# Fitting a minibinder to a RovC-like DNA binding domain

The surface this binder covers is mostly helical, a patch of methionines and other hydrophobic side chains bordered by polar and charged ones. It belongs to the RovC-like DNA binding domain-containing protein, annotated as a T6SS transcription factor, from Hyphomicrobiales. The 87-residue minibinder meets it with an N-terminal loop, its second helix and the loop just beyond.

Target: MTPQQRRRFRLMMQAADGHSNGASYRDIAIALYGSKRVAADPWKTSALRDAVIGLVEGATAMIGGGYLQILRHRRRS

Starting binder: QNYYFFKLEPLPEDPKDLLKEIKNYSKNVKKAIKKMSKKEKKELRDYLNFRLALIKLLFSDEEDEENKKDLKKVISLFDEMIELLKQ

This is the structural model for those sequences.
């Protein structure tokens, strides 16, 4: 696993935690990227908003069963 | 109350710290199971399976024997919670 993949999976896990607890996408972005970065641009057009939506959607897909595909790849060798 | 799900905090990088967190979390889950609906139990099982799968992936290259021991305990606690949630 590359360092970039590790970071992405860790961010996805945090986003899933926040989403499951009912945190807004903005609150999730603050936790992941810091309040300074989130405040730097209007939220509606922020690239960080798009990033958080992508993380939550990826996690939701994996909760629905996608994590089994990850485990199968590791087993098939 | 949302004590069923993990807080919005980074996953500990040290297996010792992760084990401490999961021990505390598992005690809370075991207390909460009696109050949970079938739907809530299924949702938590899916979430815990997802989180466990990522933990296994993130720590798959761990070489330190004490860290491996702590990770085995973490996995055991997750497996125990997931099994209890089937009932």
């Amino acid at each position: 696993m590359t360092p970039q993949q590790r970071r992405r999976f860790r961010l996805m896990m945090q986003a899933a935690d926040g989403h499951s607890n009912g945190a807004s996408y903005r609150d999730i972005a603050i936790a992941l990227y810091g309040s300074k970065r989130v405040a730097a641009d209007p939220w509606k057009t922020s690239a960080l908003r798009d990033a958080v939506i992508g993380l939550v959607e990826g996690a939701t897909a994996m909760i629905g069963g996608g994590y089994l595909q990850i485990l199968r790849h590791r087993r098939r060798s | 109350q949302n004590y069923y799900f993990f807080k919005l905090e980074p996953l500990p990088e040290d297996p010792k710290d992760l084990l401490k967190e999961i021990k505390n979390y598992s005690k809370n889950v075991k207390k909460a199971i009696k109050k949970m609906s079938k739907k809530e139990k299924k949702e938590l099982r899916d979430y815990l399976n997802f989180r466990l799968a990522l933990i296994k992936l993130l720590f798959s290259d761990e070489e330190d024997e004490e860290n491996k021991k702590d990770l085995k305990k973490v996995i055991s606690l997750f497996d125990e919670m997931i099994e209890l949630l089937k009932q």

All structures and outcomes here are computed, with each effect inferred from a modelled interface and none measured. Every variant is built on and compared with the reference, meaning the best design so far.

## The end of helix 2 and the N-terminal loop

The first variant is L57A+F59D. Binder L57 rests against target M1, F9 and I70, while binder F59 only grazes target R10. In silico, the pair should lower affinity sharply. The model cannot place this variant reliably. Alanine probably leaves a hydrophobic gap, and a charge at 59 may unsettle the binder's own packing.

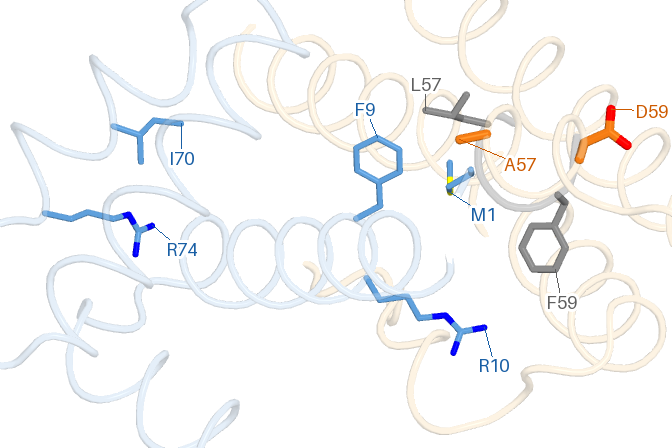
L57A+F59D near target M1, F9, R10, I70 and R74, with old side chains in gray, new ones in orange and target residues in blue. The close-ups each come from a single predicted structure, whose polar contacts are dashed; some don't hold up in repeat predictions, and the text doesn't count them.

F5Y+K7R changes the N-terminal loop, where binder F5 leans on target S20 and binder K7 brushes target D17 and N21. It would seem that this leaves predicted affinity lower. The binding geometry becomes uncertain, and the old contacts do not explain why such conservative substitutions cost anything.

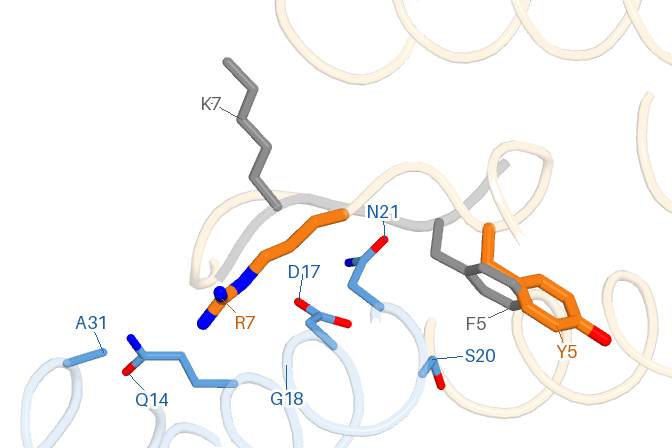
F5Y+K7R laid onto the reference pose, with target Q14, D17, G18, S20, N21 and A31.

## Along helix 2 and its flanking loops

In D46N+L54F, binder D46 has only a glancing contact with target I63, whereas binder L54 nestles among target F9, M13 and M62. The modelled interaction loses strength against the reference, and no dependable arrangement emerges. A rigid ring may fit poorly where leucine sat, though the lost charge at 46 could also matter.

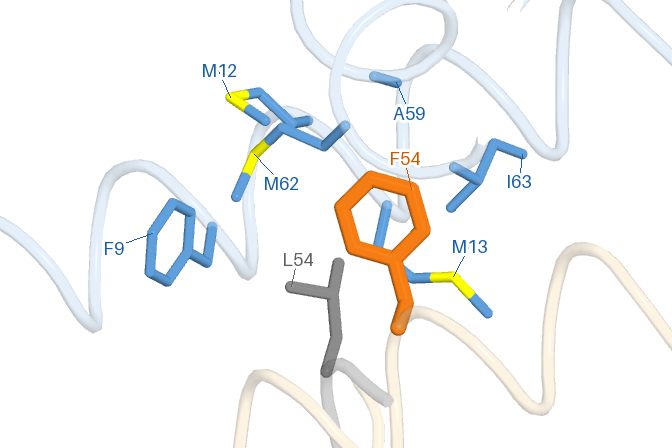
L54F among target F9, M12, M13, A59, M62 and I63.

L11V+L57M alters binder L11, which touches target R10 and M13 and makes a backbone hydrogen bond to R10, along with L57 and its contacts to target M1, F9 and I70. Against the reference, the prediction is weaker binding, with the binder's position unresolved. Both replacements are hydrophobic, so shape probably matters at one or both sites.

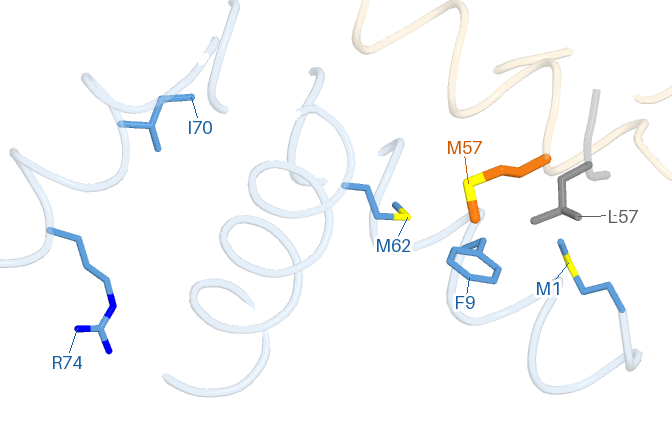
L57M beside target M1, F9, M62, I70 and R74.

F59Y+D61E pairs binder F59, at the fringe of target R10, with binder D61, which forms a salt bridge to target R6. In silico, these substitutions should reduce affinity greatly. There is no trustworthy complex to inspect. Glutamate keeps the charge but may overshoot the bridge, or position 59 may not tolerate an added hydroxyl.

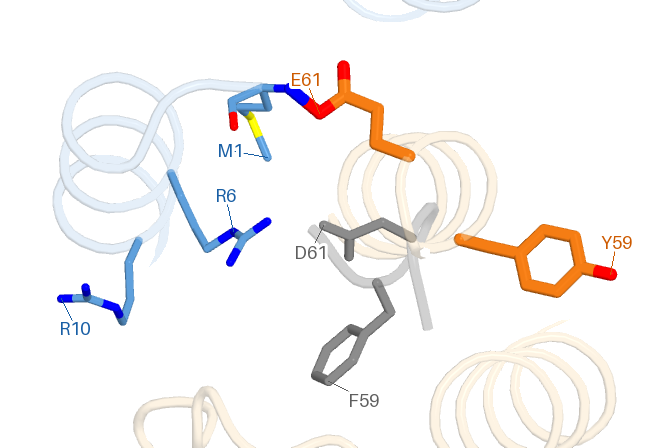
F59Y+D61E with target M1, R6 and R10.

## Around target Q14 and M13

F5K+L8G replaces binder F5, which lies against target S20, and binder L8, which contacts target Q14, G18, I28 and A31. It would seem that this leaves predicted affinity much higher, and the variant becomes the reference.

K5 hydrogen bonds to the backbone of target S20, and the backbone of G8 bonds to target Q14. Binder Y47 gains contact with target A16 and hydrogen bonds to the backbone of A16 and D17. Meanwhile binder N49 loses target Y67, and binder L57 and L58 lose target M1. Glycine's small size and flexibility may let the loop settle closer, although K5 could share the credit.

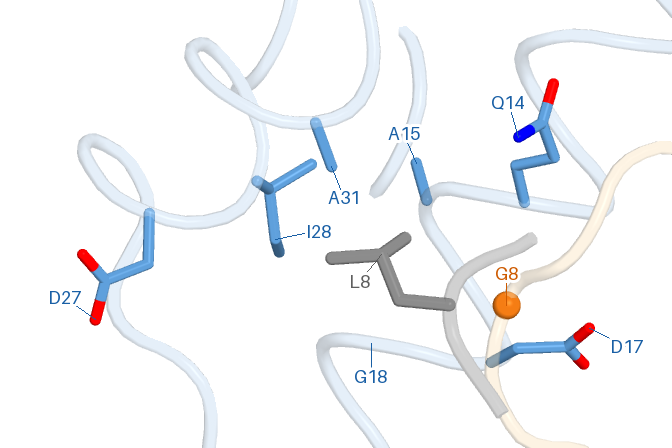
L8G with target Q14, A15, D17, G18, D27, I28 and A31.

L54T+I55F changes binder L54, seated among target F9, M13 and M62, and binder I55, which just reaches M13. The computed interaction is far weaker than the reference's, and the model finds no convincing placement. Threonine is shorter and more polar than leucine and probably fills this site poorly, while the ring at 55 may crowd its neighbors.

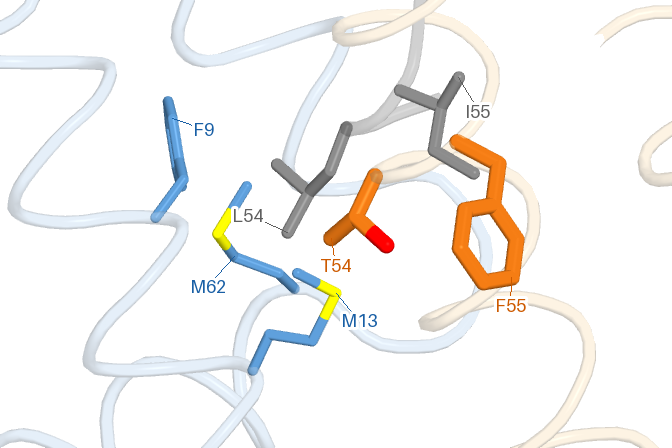
L54T+I55F near target F9, M13 and M62.

G8R+F59S substitutes binder G8, with its backbone bond to target Q14, and binder F59, still marginal to target R10. Compared with the reference, predicted binding is much weaker.

R8 gives up the Q14 bond and merely skims target D27, and S59 makes no lasting contact. Binder N49 and A53 gain contacts among target Y67, I70 and L71, but binder L11 loses its packing against target R10, L54 loses target M62, and Y47 loses its bond to target A16. A large side chain at 8 may displace the loop. However, every variant replacing F59 has fared badly, so serine is also a suspect.

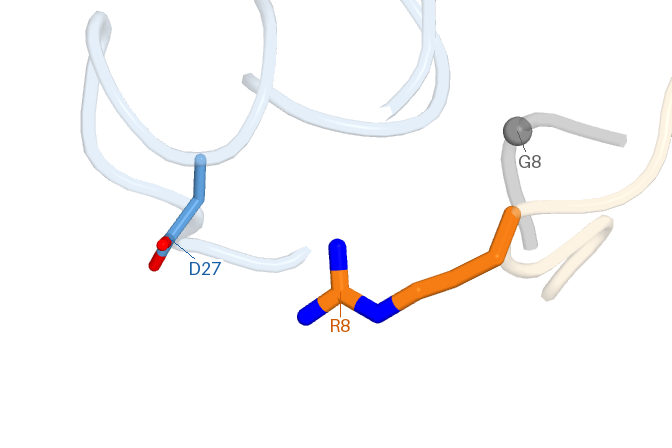
G8R and target D27, with the reference binder laid onto the new pose.

## Target F9, D17 and R10

L57A+E63K combines binder L57, now resting on target F9, with binder E63, which has no consistent target contact. In silico, the combination should weaken binding severely, and the docking is again uncertain. L57A has now accompanied a large loss with different partners, which suggests that F9 needs more cover than alanine offers.

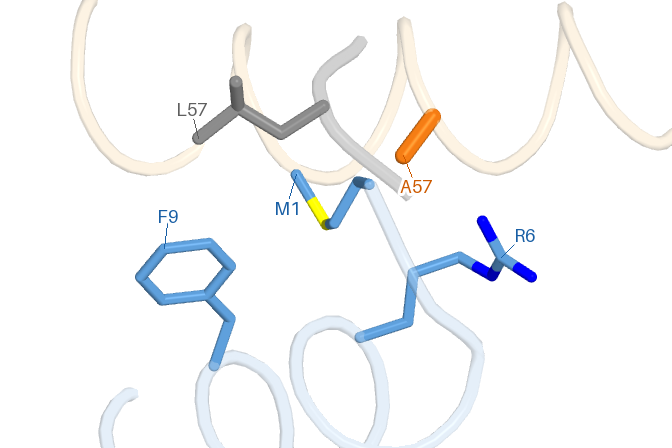
L57A beside target M1, R6 and F9.

In F6M+E13A, binder F6 lies against target D17 and makes a backbone hydrogen bond to target N21. Binder E13 both touches and forms a salt bridge with target R10. It would seem that the pair leaves predicted affinity far lower, with no well-defined complex. Alanine cannot pair with arginine and methionine lacks the flat ring, so the loop may lose support at either place.

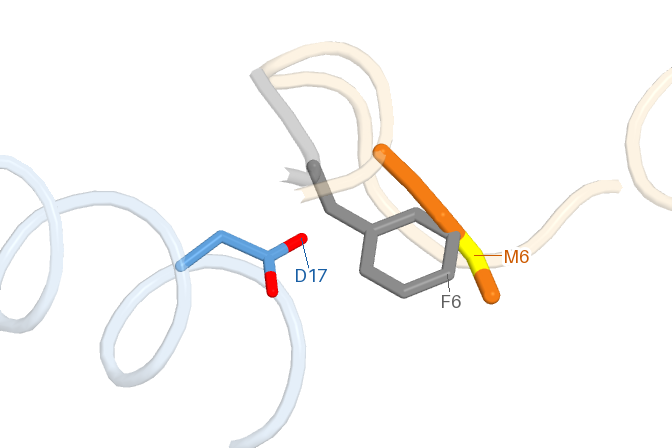
F6M laid onto the reference pose, next to target D17.

## The edges of the interface

E21L+K56Y changes binder E21 in helix 1 and binder K56 in helix 2, neither in regular contact with the target. The modelled interaction gains strength over the reference, and this variant takes its place, keeping K5 and G8.

Y56 lies against target L71 and R74, while L21 stays off the interface. Binder D46 now touches and hydrogen bonds to target Y67, and binder N49 regains contact with that ring. Tyrosine plausibly extends the interface, since it suits both a leucine and an arginine's long side chain, whereas lysine shares arginine's charge. E21L may contribute through the binder's fold.

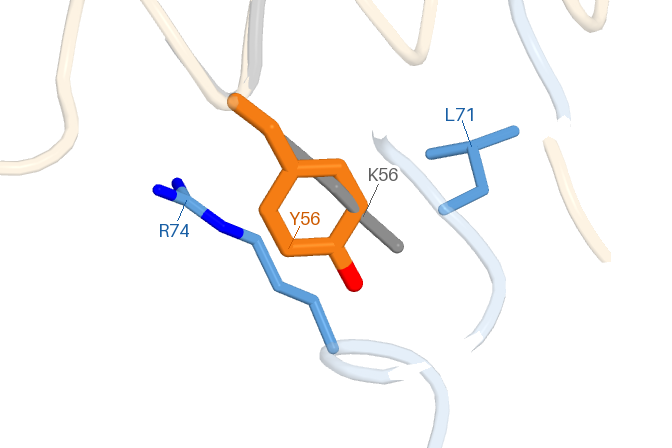
K56Y with target L71 and R74, the previous binder laid onto the new pose.

K7R+L11D involves binder K7, lightly touching target D17 and N21, and binder L11, which contacts target M13 and bonds through its backbone to target R10. Set against the reference, the prediction is weaker binding.

R7 holds no stable contact. D11 still meets M13, but loses the R10 bond and brings negative charge close to D17. Binder L58 picks up M13, while binder Y47 loses its bond to target A16. Charge repulsion is a likely cost, though K7R also appeared in an earlier loss.

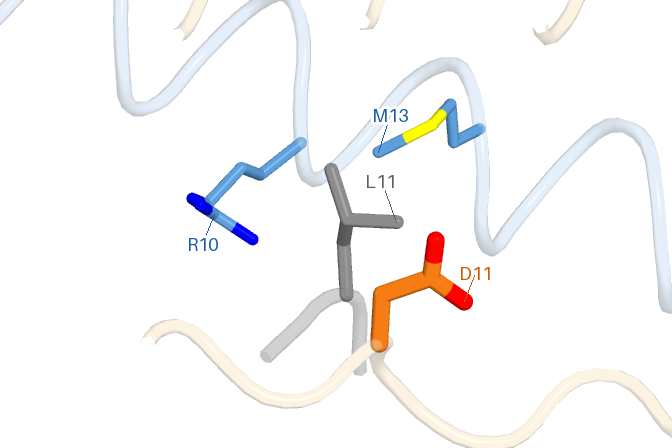
L11D with target R10 and M13.

## Polar contacts at target Y67, R6, R10 and D17

E13N+D46I replaces binder E13, salt-bridged to target R10, and binder D46, which touches and hydrogen bonds to target Y67. In silico, this should cut affinity substantially. The binder's placement is unreliable. Isoleucine's side chain cannot hydrogen bond, and asparagine may be too short to engage R10.

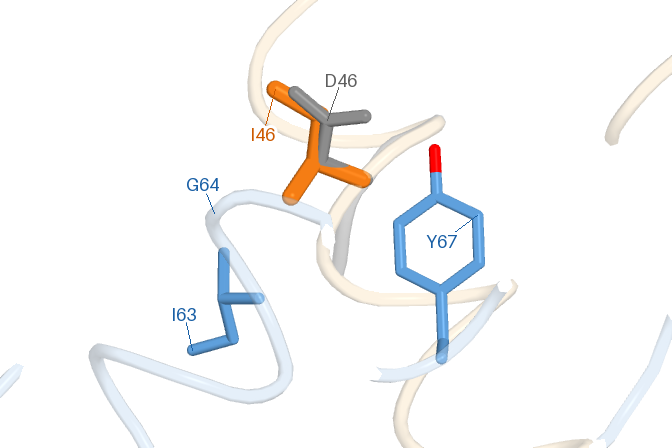
D46I laid onto the reference pose, with target I63, G64 and Y67.

L57K+D61E alters binder L57, which covers target F9 and I70, and binder D61, now only faintly touching target R6. It would seem that predicted affinity ends up much lower, and the model settles on no credible arrangement. Lysine probably puts a charge where hydrophobic cover is needed, although D61E has featured in a large loss before.

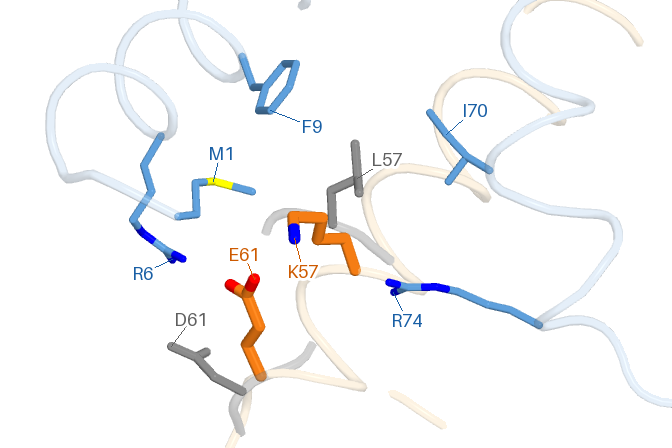
L57K+D61E laid onto the reference pose, with target M1, R6, F9, I70 and R74.

E9Q+E13Q neutralizes binder E9, which sits near the like charge of target D17, and binder E13, the salt-bridge partner of target R10. The computed interaction keeps about the strength of the reference, which stays in place.

Q9 brushes target Q14 and D17, Q13 lies against R10 and hydrogen bonds to it, and binder Y47 adds contact with target S20. Glutamine has glutamate's reach, unlike alanine or asparagine, so length and hydrogen bonding may matter more than charge at 13. Alternatively, relief of repulsion at 9 may offset the lost bridge.

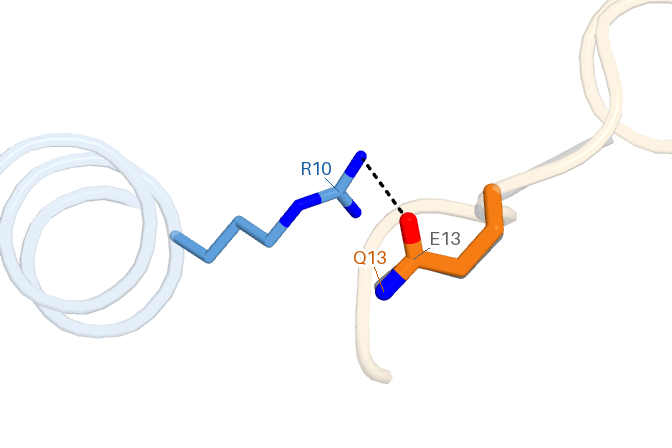
E13Q beside target R10.

R51F+D61Q changes binder R51, which lies along target M13 and forms a salt bridge with target D17, and binder D61, at the margin of target R6. Versus the reference, modelled binding is far weaker, with no reliable geometry. Phenylalanine could cover M13 but would leave D17 without its positive partner, a plausible cost that cannot be separated from D61Q.

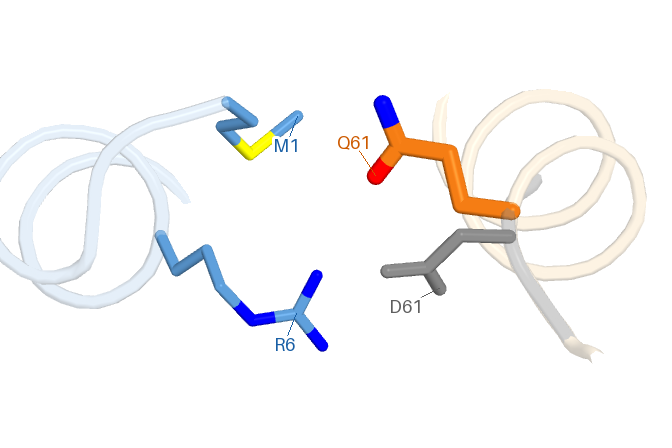
D61Q laid onto the reference pose, near target M1 and R6.

## What the target asks of a binder

The best design carries F5K+L8G+E21L+K56Y. It is predicted to bind far better than the start, and its interface is modelled with confidence.

Final binder: QNYYKFKGEPLPEDPKDLLKLIKNYSKNVKKAIKKMSKKEKKELRDYLNFRLALIYLLFSDEEDEENKKDLKKVISLFDEMIELLKQ

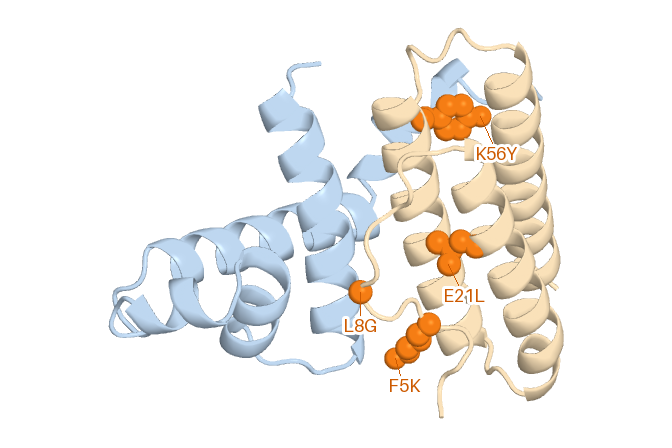
The final complex, with the target in pale blue, the binder in pale orange and side chains that differ from the start as orange spheres.

The predictions favor a hydrophobic face on helix 2. Binder F50, never varied, spans target M12, M13, A16, A59, M62 and I63, while leucines at binder positions 54, 57 and 58 surround target F9. A tyrosine at 56 extends that face to target L71 and R74. Around it, binder Y47 and R51 supply hydrogen bonds and a positive charge to target D17, and binder D46 bonds to target Y67.

In the N-terminal loop, the models favor lysine at 5 together with glycine at 8, whose backbone bonds to target Q14 and D17. They also favor keeping binder F6 and L11, with glutamate or glutamine at 13 to reach target R10.

Since every substitution came with a partner, the cautions are inferences. The predictions argue against resizing or adding polarity to binder L54 and L57, putting bulk at 8, adding negative charge near target D17, or removing its partner R51. They also favor leaving binder F59 and D61 alone, because every variant that changed either fared much worse despite their slight contact with the target in the later models.